Designing a nanobody against a Lachnospiraceae sigma factor

A tryptophan sits in the helical site studied here, among hydrophobic, polar and charged side chains. The target is an RNA polymerase sigma factor from Lachnospiraceae, or possibly one domain of it. All structures and outcomes below come from computation, not from measurement.

Target: MAEEEKLLMRLKNRKRNAIDEAIEVYTPYLSTVLYNMLGNRLPKEDIEEILSDVFVTLWKNADTIDLEKGTLRAYLAAVARNFALKN

Starting nanobody: QVQLVETGGGSVQAGDSLTLSCAASERTFITIKVGWYRQVPGKEREPVAALSVLVGLTNYADSVEGRFTISRDNAKNTMYLRMSSLKPEDTAVYYCAALVLDLDGKFSDYWGQGTQVTVSS

Structure prediction before any mutation:
Amino acid sequence: MAEEEKLLMRLKNRKRNAIDEAIEVYTPYLSTVLYNMLGNRLPKEDIEEILSDVFVTLWKNADTIDLEKGTLRAYLAAVARNFALKN
Amino acid sequence: QVQLVETGGGSVQAGDSLTLSCAASERTFITIKVGWYRQVPGKEREPVAALSVLVGLTNYADSVEGRFTISRDNAKNTMYLRMSSLKPEDTAVYYCAALVLDLDGKFSDYWGQGTQVTVSS
């Protein structure tokens, strides 16, 4: 809610510490999403590659994200699922 | 569980270069962030360089920017600190550190034992 809005604003302003915060806040959640999709037998390197793609996408595309259409958490989960399907 | 081992420290002259290495003992964790810290006896440990592993972004202390470079070899799970144009003020014990996410979803910080760097005039 307010914390996601503040974080996204800092990302839109290209504050480097904002991406570090996003990684720390959302990686546990996104890891769970990916393990539920792909199973816990997959090498951690595959999960790391998908997470890297997700956060690079967030960093590059922060300007296009609209929290009136949903939460940052839901946006990131959707991005993660899309990358997982391409594996 | 994760053990970090620094190598590459030693004594050099001002103006020289030195590269530190930090190898992780195993790859059972998702590595989020890695970094180098240094400590002069009697002072607090201070950050030197950091790398956000997932996105490849680096940050440096003002005192070393332009002279030091952090990097990581993904295949070897090893990170490096290339130090150039060394000054006596860079003399310290250098520690590597890693922030990881374990398989139980917990963040953990791991630290190396430290390696001495001594820069003489």

Numbering is sequential along each chain, and edited positions always belong to the binder. Each variant is made from and compared with the reference, the best design so far.

Problem. L to P at position 57 and F to I at position 107: keep or toss?

Solution. Toss; predicted binding worsens. In the reference, CDR2's L57 lies against target W59, and CDR3's F107 against target E24 and P28. The variant has no reliable pose. Proline may distort its loop, but either edit could be responsible.

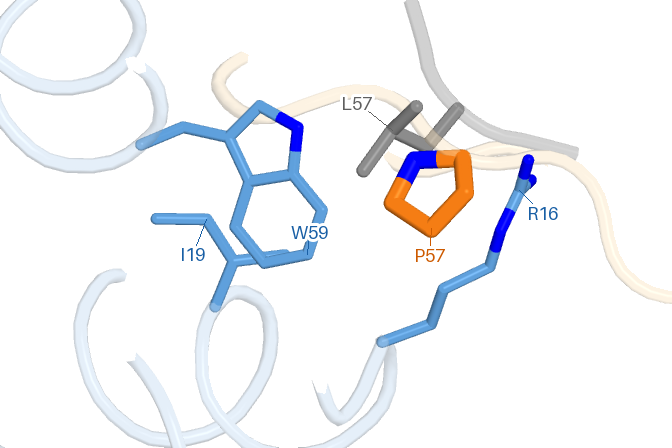
L to P at position 57, overlaid on the reference pose near target R16, I19 and W59, with the old side chain gray, the new orange and target residues blue. Dashes in these pictures mark polar contacts in a single prediction; the discussion ignores those that don't recur across predictions.

Problem. Can a variant with I to T at position 30 and L to G at position 57 out-bind the reference?

Solution. No, it is predicted to fall short. CDR1's I30 rests on target E48 and L51. Both edits remove hydrophobic surface, which may be why no dependable pose emerges.

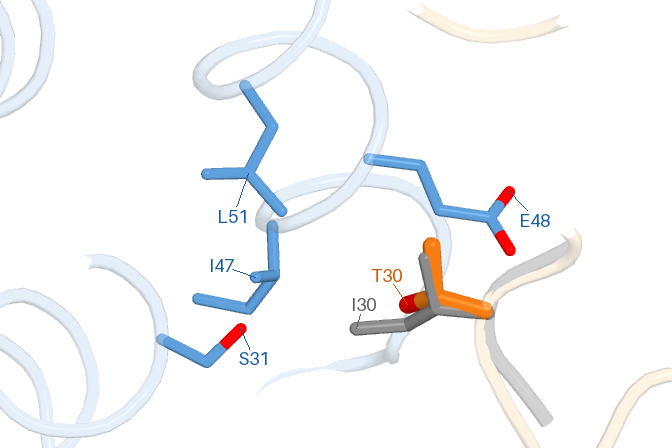
I to T at position 30, overlaid on the reference pose near target I47, E48 and L51.

Problem. Is binding lost with I to R at position 30 and V to W at position 55?

Solution. Yes, modelled binding declines, and the pose is uncertain. CDR2's V55 nestles among target I19, I23, F55 and V56. Tryptophan may crowd that patch, while arginine brings charge near target L51.

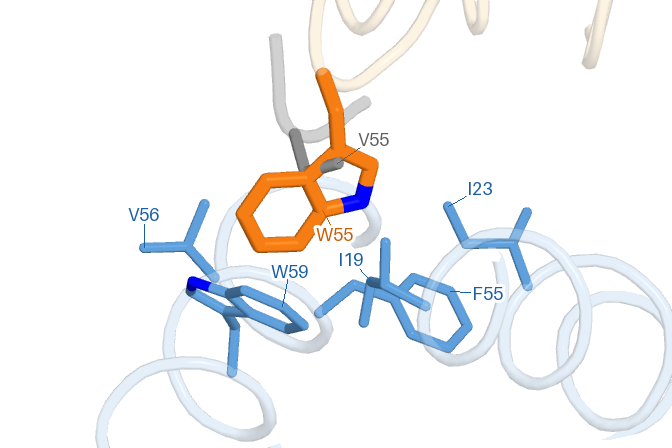
V to W at position 55, near target I19, I23, F55 and V56.

Problem. Any binding penalty from V to I at position 55 and F to Y at position 107?

Solution. Yes, a predicted penalty. Adding just a methyl group and a hydroxyl at these packing positions leaves no trustworthy pose. The contacts do not reveal which matters.

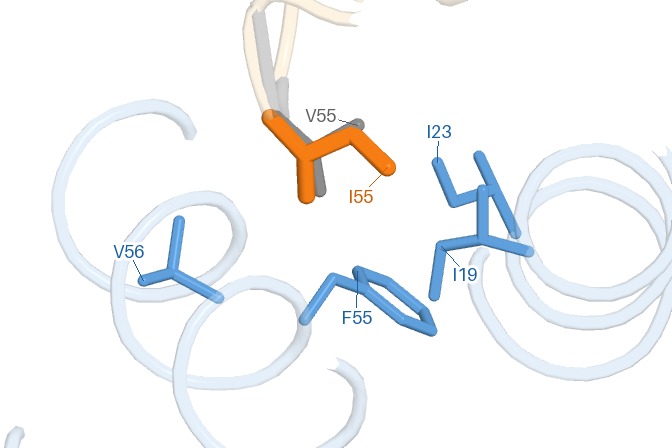
V to I at position 55, overlaid on the reference pose near target I19, I23, F55 and V56.

Problem. G to D at position 105 and F to L at position 107: good idea or bad idea for binding?

Solution. Good idea; computed affinity rises. G105 only grazes target P28, whereas aspartate hydrogen-bonds to the target's hydroxyl-bearing S31 and T32. L107 keeps the phenylalanine's partners. The new bonds may help, though neither edit is isolated. Both carry forward.

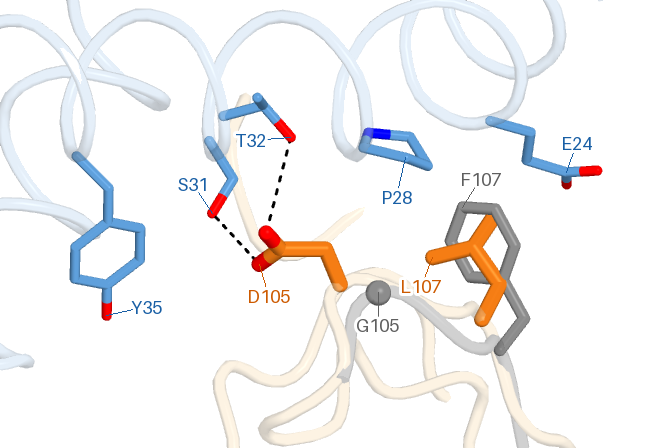
G to D at position 105 and F to L at position 107, near target E24, P28, S31 and T32.

Problem. Does a variant with I to V at position 32 and L to P at position 101 gain or lose affinity?

Solution. It loses a great deal of predicted affinity and cannot be placed reliably. In the reference, I32 brushes target I23 and T27, while L101 covers target T27 and P28. Proline could remove that cover and bend CDR3, though valine may contribute.

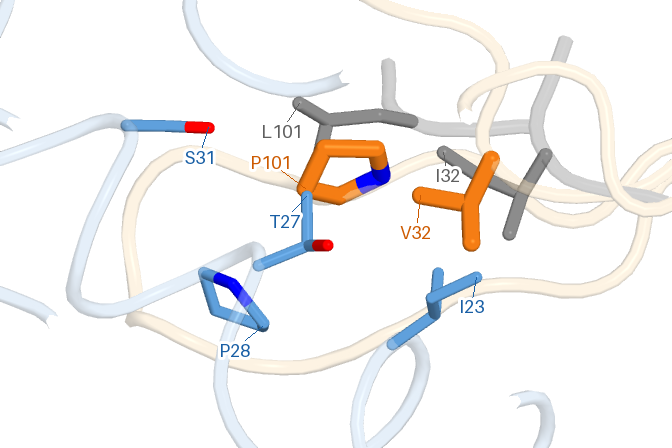
I to V at position 32 and L to P at position 101, near target I23, T27 and P28.

Problem. L to R at position 99 and L to F at position 101: keep or toss?

Solution. Keep both; predicted binding improves. L99 merely rests against target E24, but arginine forms a salt bridge with it. F101 retains target T27 and P28. The charge pairing plausibly outweighs losses elsewhere, including D105's bond to target S31.

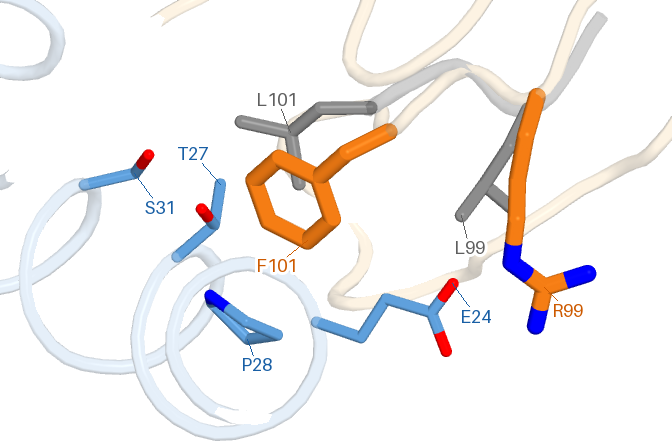
L to R at position 99 and L to F at position 101, near target E24, T27 and P28.

Problem. Can a variant with K to E at position 106 out-bind the reference?

Solution. No, the predictions roughly tie. Neither side chain touches the target steadily, which probably makes the charge reversal unimportant. K106 stays.

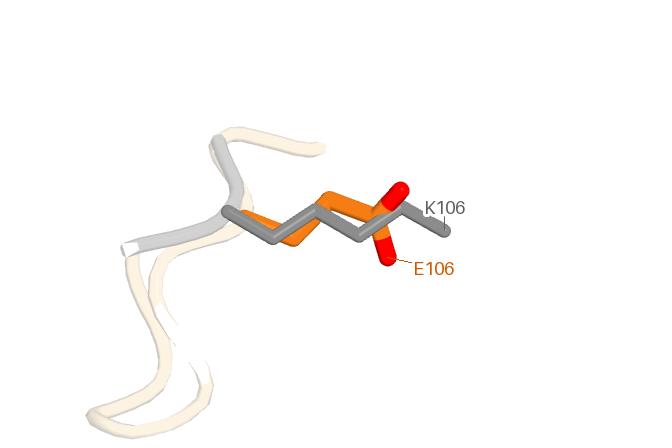
K to E at position 106, with no target residue close enough to draw.

Problem. Is binding lost with D to M at position 105?

Solution. No, the predicted gain is large. By now D105 only leans on target P28, while methionine lies across target T27 and P28. A long, flexible, nonpolar chain likely covers this surface better, without the cost of shielding a charge from water. M105 joins the reference.

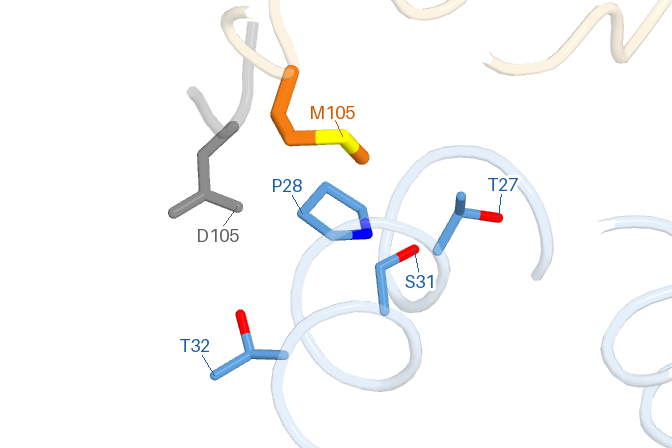
D to M at position 105, near target T27, P28, S31 and T32.

Problem. Any binding penalty from I to R at position 30 alone?

Solution. Yes, a heavy predicted penalty. Isoleucine packs against target E48 and L51; with arginine, no convincing pose appears. Despite the nearby acid, this spot seems to prefer a compact hydrophobic group.

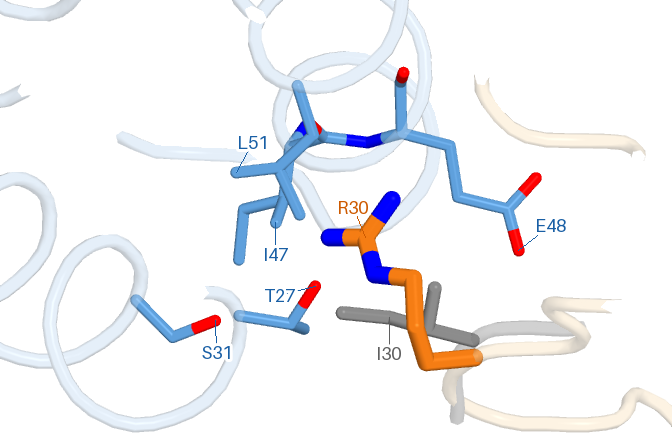
I to R at position 30, overlaid on the reference pose near target I47, E48 and L51.

Problem. R to P at position 27 and F to L at position 101: good idea or bad idea for binding?

Solution. Good idea; modelled affinity rises. R27 has already lost its starting salt bridge to target E45, and proline makes no steady contact either. Leucine keeps target T27 but gives up the ring's contacts with E24 and P28. Elsewhere, binder T28 gains a backbone hydrogen bond to target K44, and binder I30 and L54 reach target I47 and L51, respectively. Proline may steady CDR1, but the credit cannot be divided. Both edits stay.

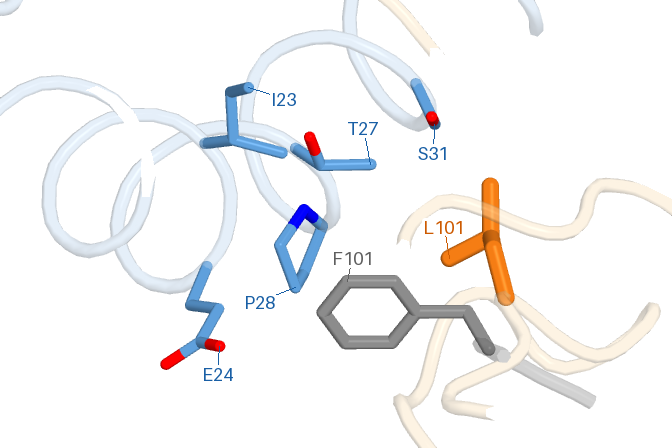
F to L at position 101, near target E24, T27 and P28.

Problem. Does a variant with K to R at position 33 gain or lose affinity?

Solution. Neither; predicted affinity is about unchanged. Both residues form a salt bridge with target D20, so either positive group seems adequate. K33 remains.

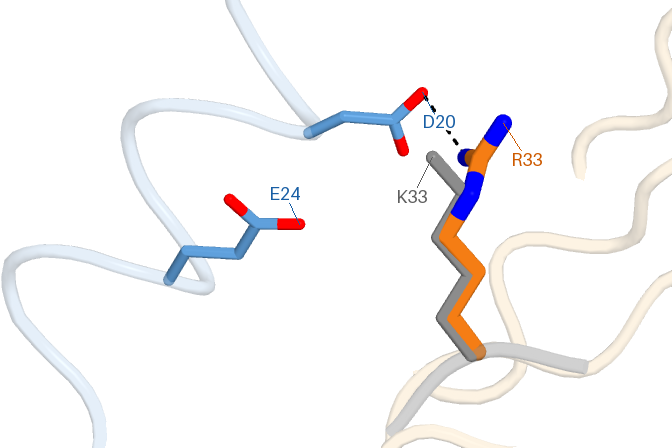
K to R at position 33, near target D20 and E24.

Problem. F to Y at position 29: keep or toss?

Solution. Either; computed binding barely moves. Both residues pack against target K44 and share a backbone hydrogen bond with it, so the hydroxyl appears to add little. The reference retains F29.

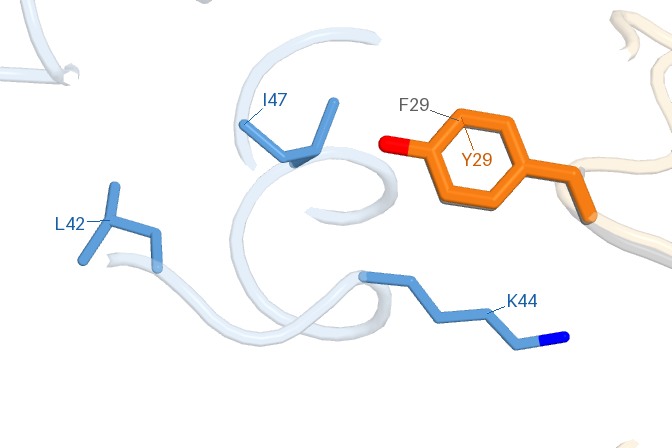
F to Y at position 29, near target L42, K44 and I47.

Problem. Can a variant with F to L at position 29 and L to E at position 107 out-bind the reference?

Solution. No, it is predicted to fall far short, with no settled pose. One edit removes the ring beside target K44. The other replaces leucine's packing on target E24 and P28 with an acid that E24 may repel. Either could matter.

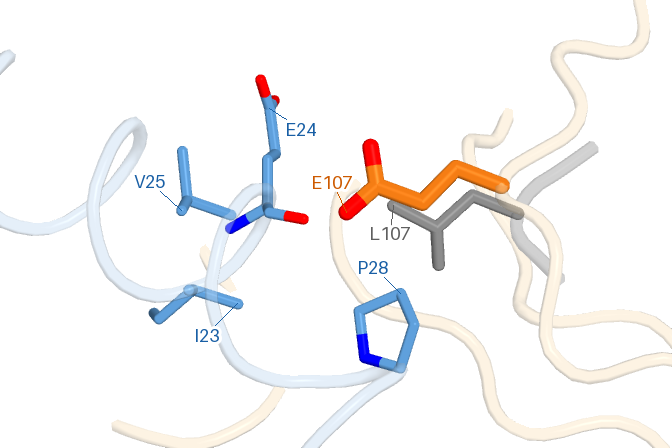
L to E at position 107, overlaid on the reference pose near target E24 and P28.

Problem. Is binding lost with T to D at position 28 and L to V at position 54?

Solution. Yes, predicted binding declines sharply. Aspartate hardly meets target K44, losing threonine's backbone bond. CDR2's L54 spans target I23, L51, S52 and F55; the shorter valine packs only against I23 and F55. Binder S52 also loses its hydrogen bond to target D20. These losses may add up.

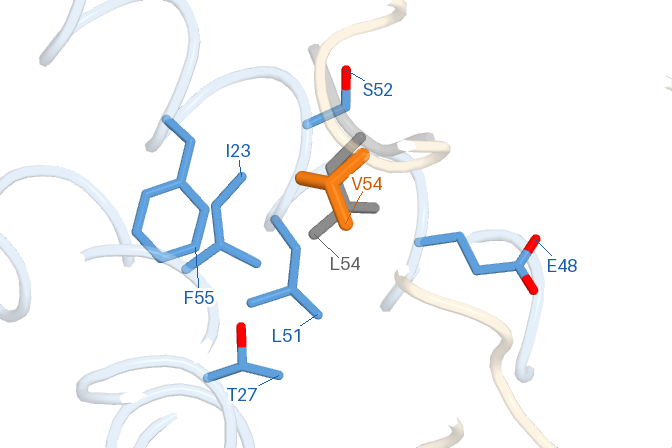
L to V at position 54, near target I23, L51, S52 and F55.

Problem. Any binding penalty from L to Y at position 54?

Solution. Yes, a predicted penalty. Tyrosine keeps leucine's partners, but neighboring binder V55 loses target I23. The larger ring perhaps disturbs a snug fit.

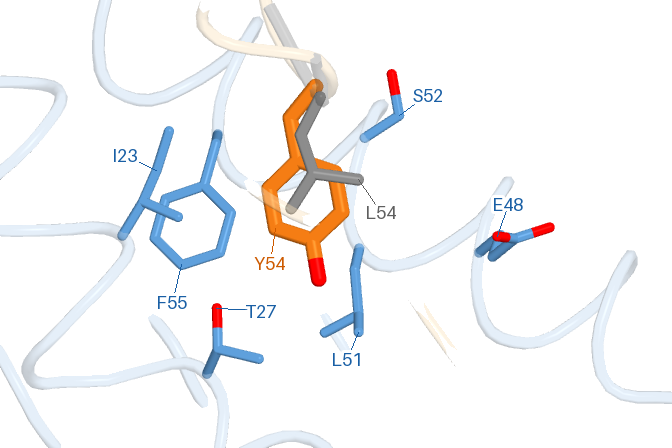
L to Y at position 54, near target I23, L51, S52 and F55.

Problem. I to F at position 32 and L to I at position 57: good idea or bad idea for binding?

Solution. Bad idea; expected binding drops steeply. F32 keeps target I23 and E24, and I57 adds target R16 to W59, but binder L101 loses target T27. Crowding by the ring is possible, though the contacts hardly explain so large a fall.

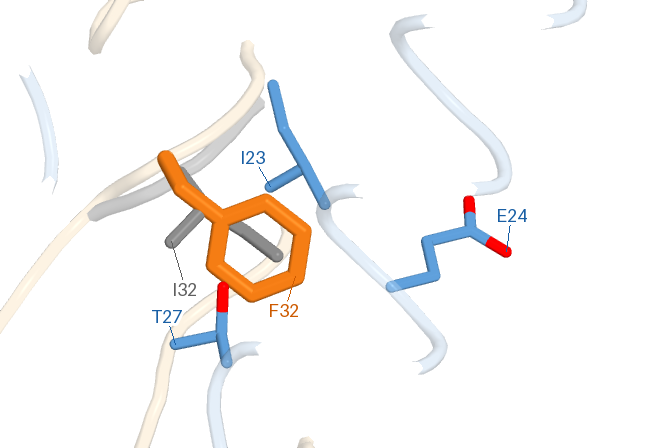
I to F at position 32, near target I23, E24 and T27.

The best design overall carries R to P at position 27, L to R at position 99, G to M at position 105 and F to L at position 107. It is predicted to bind far better than the start, with a confidently modelled interface in which M105 now rests on target S31 and Y35.

Final nanobody: QVQLVETGGGSVQAGDSLTLSCAASEPTFITIKVGWYRQVPGKEREPVAALSVLVGLTNYADSVEGRFTISRDNAKNTMYLRMSSLKPEDTAVYYCAARVLDLDMKLSDYWGQGTQVTVSS

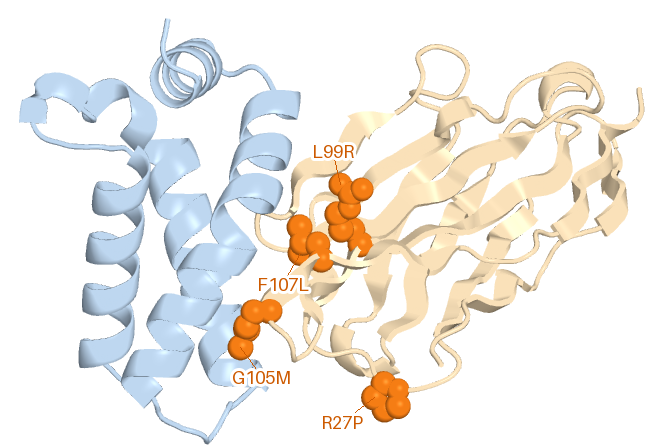
The final complex, with the target pale blue, the binder pale orange and side chains that differ from the start as orange spheres.

For this target, the predictions favor a hydrophobic core with charge pairs beside it. Binder L54, V55 and L57 cover the target's patch of I19, I23, L51, F55, V56 and W59, flanked by binder I30 and I32. Positive side chains at binder positions 33 and 99 meet target D20 and E24. In CDR3, methionine at 105 brings the clearest single gain, alongside leucines at 101 and 107. CDR1 holds target K44 through backbone bonds and either ring tested at 29.

The predictions disfavor arginine at binder position 30 and tyrosine at 54. Paired edits also suggest, less certainly, avoiding extra bulk at 32 or 55, a shorter chain at 54, proline at 57 or 101, and an acid at 28 or 107.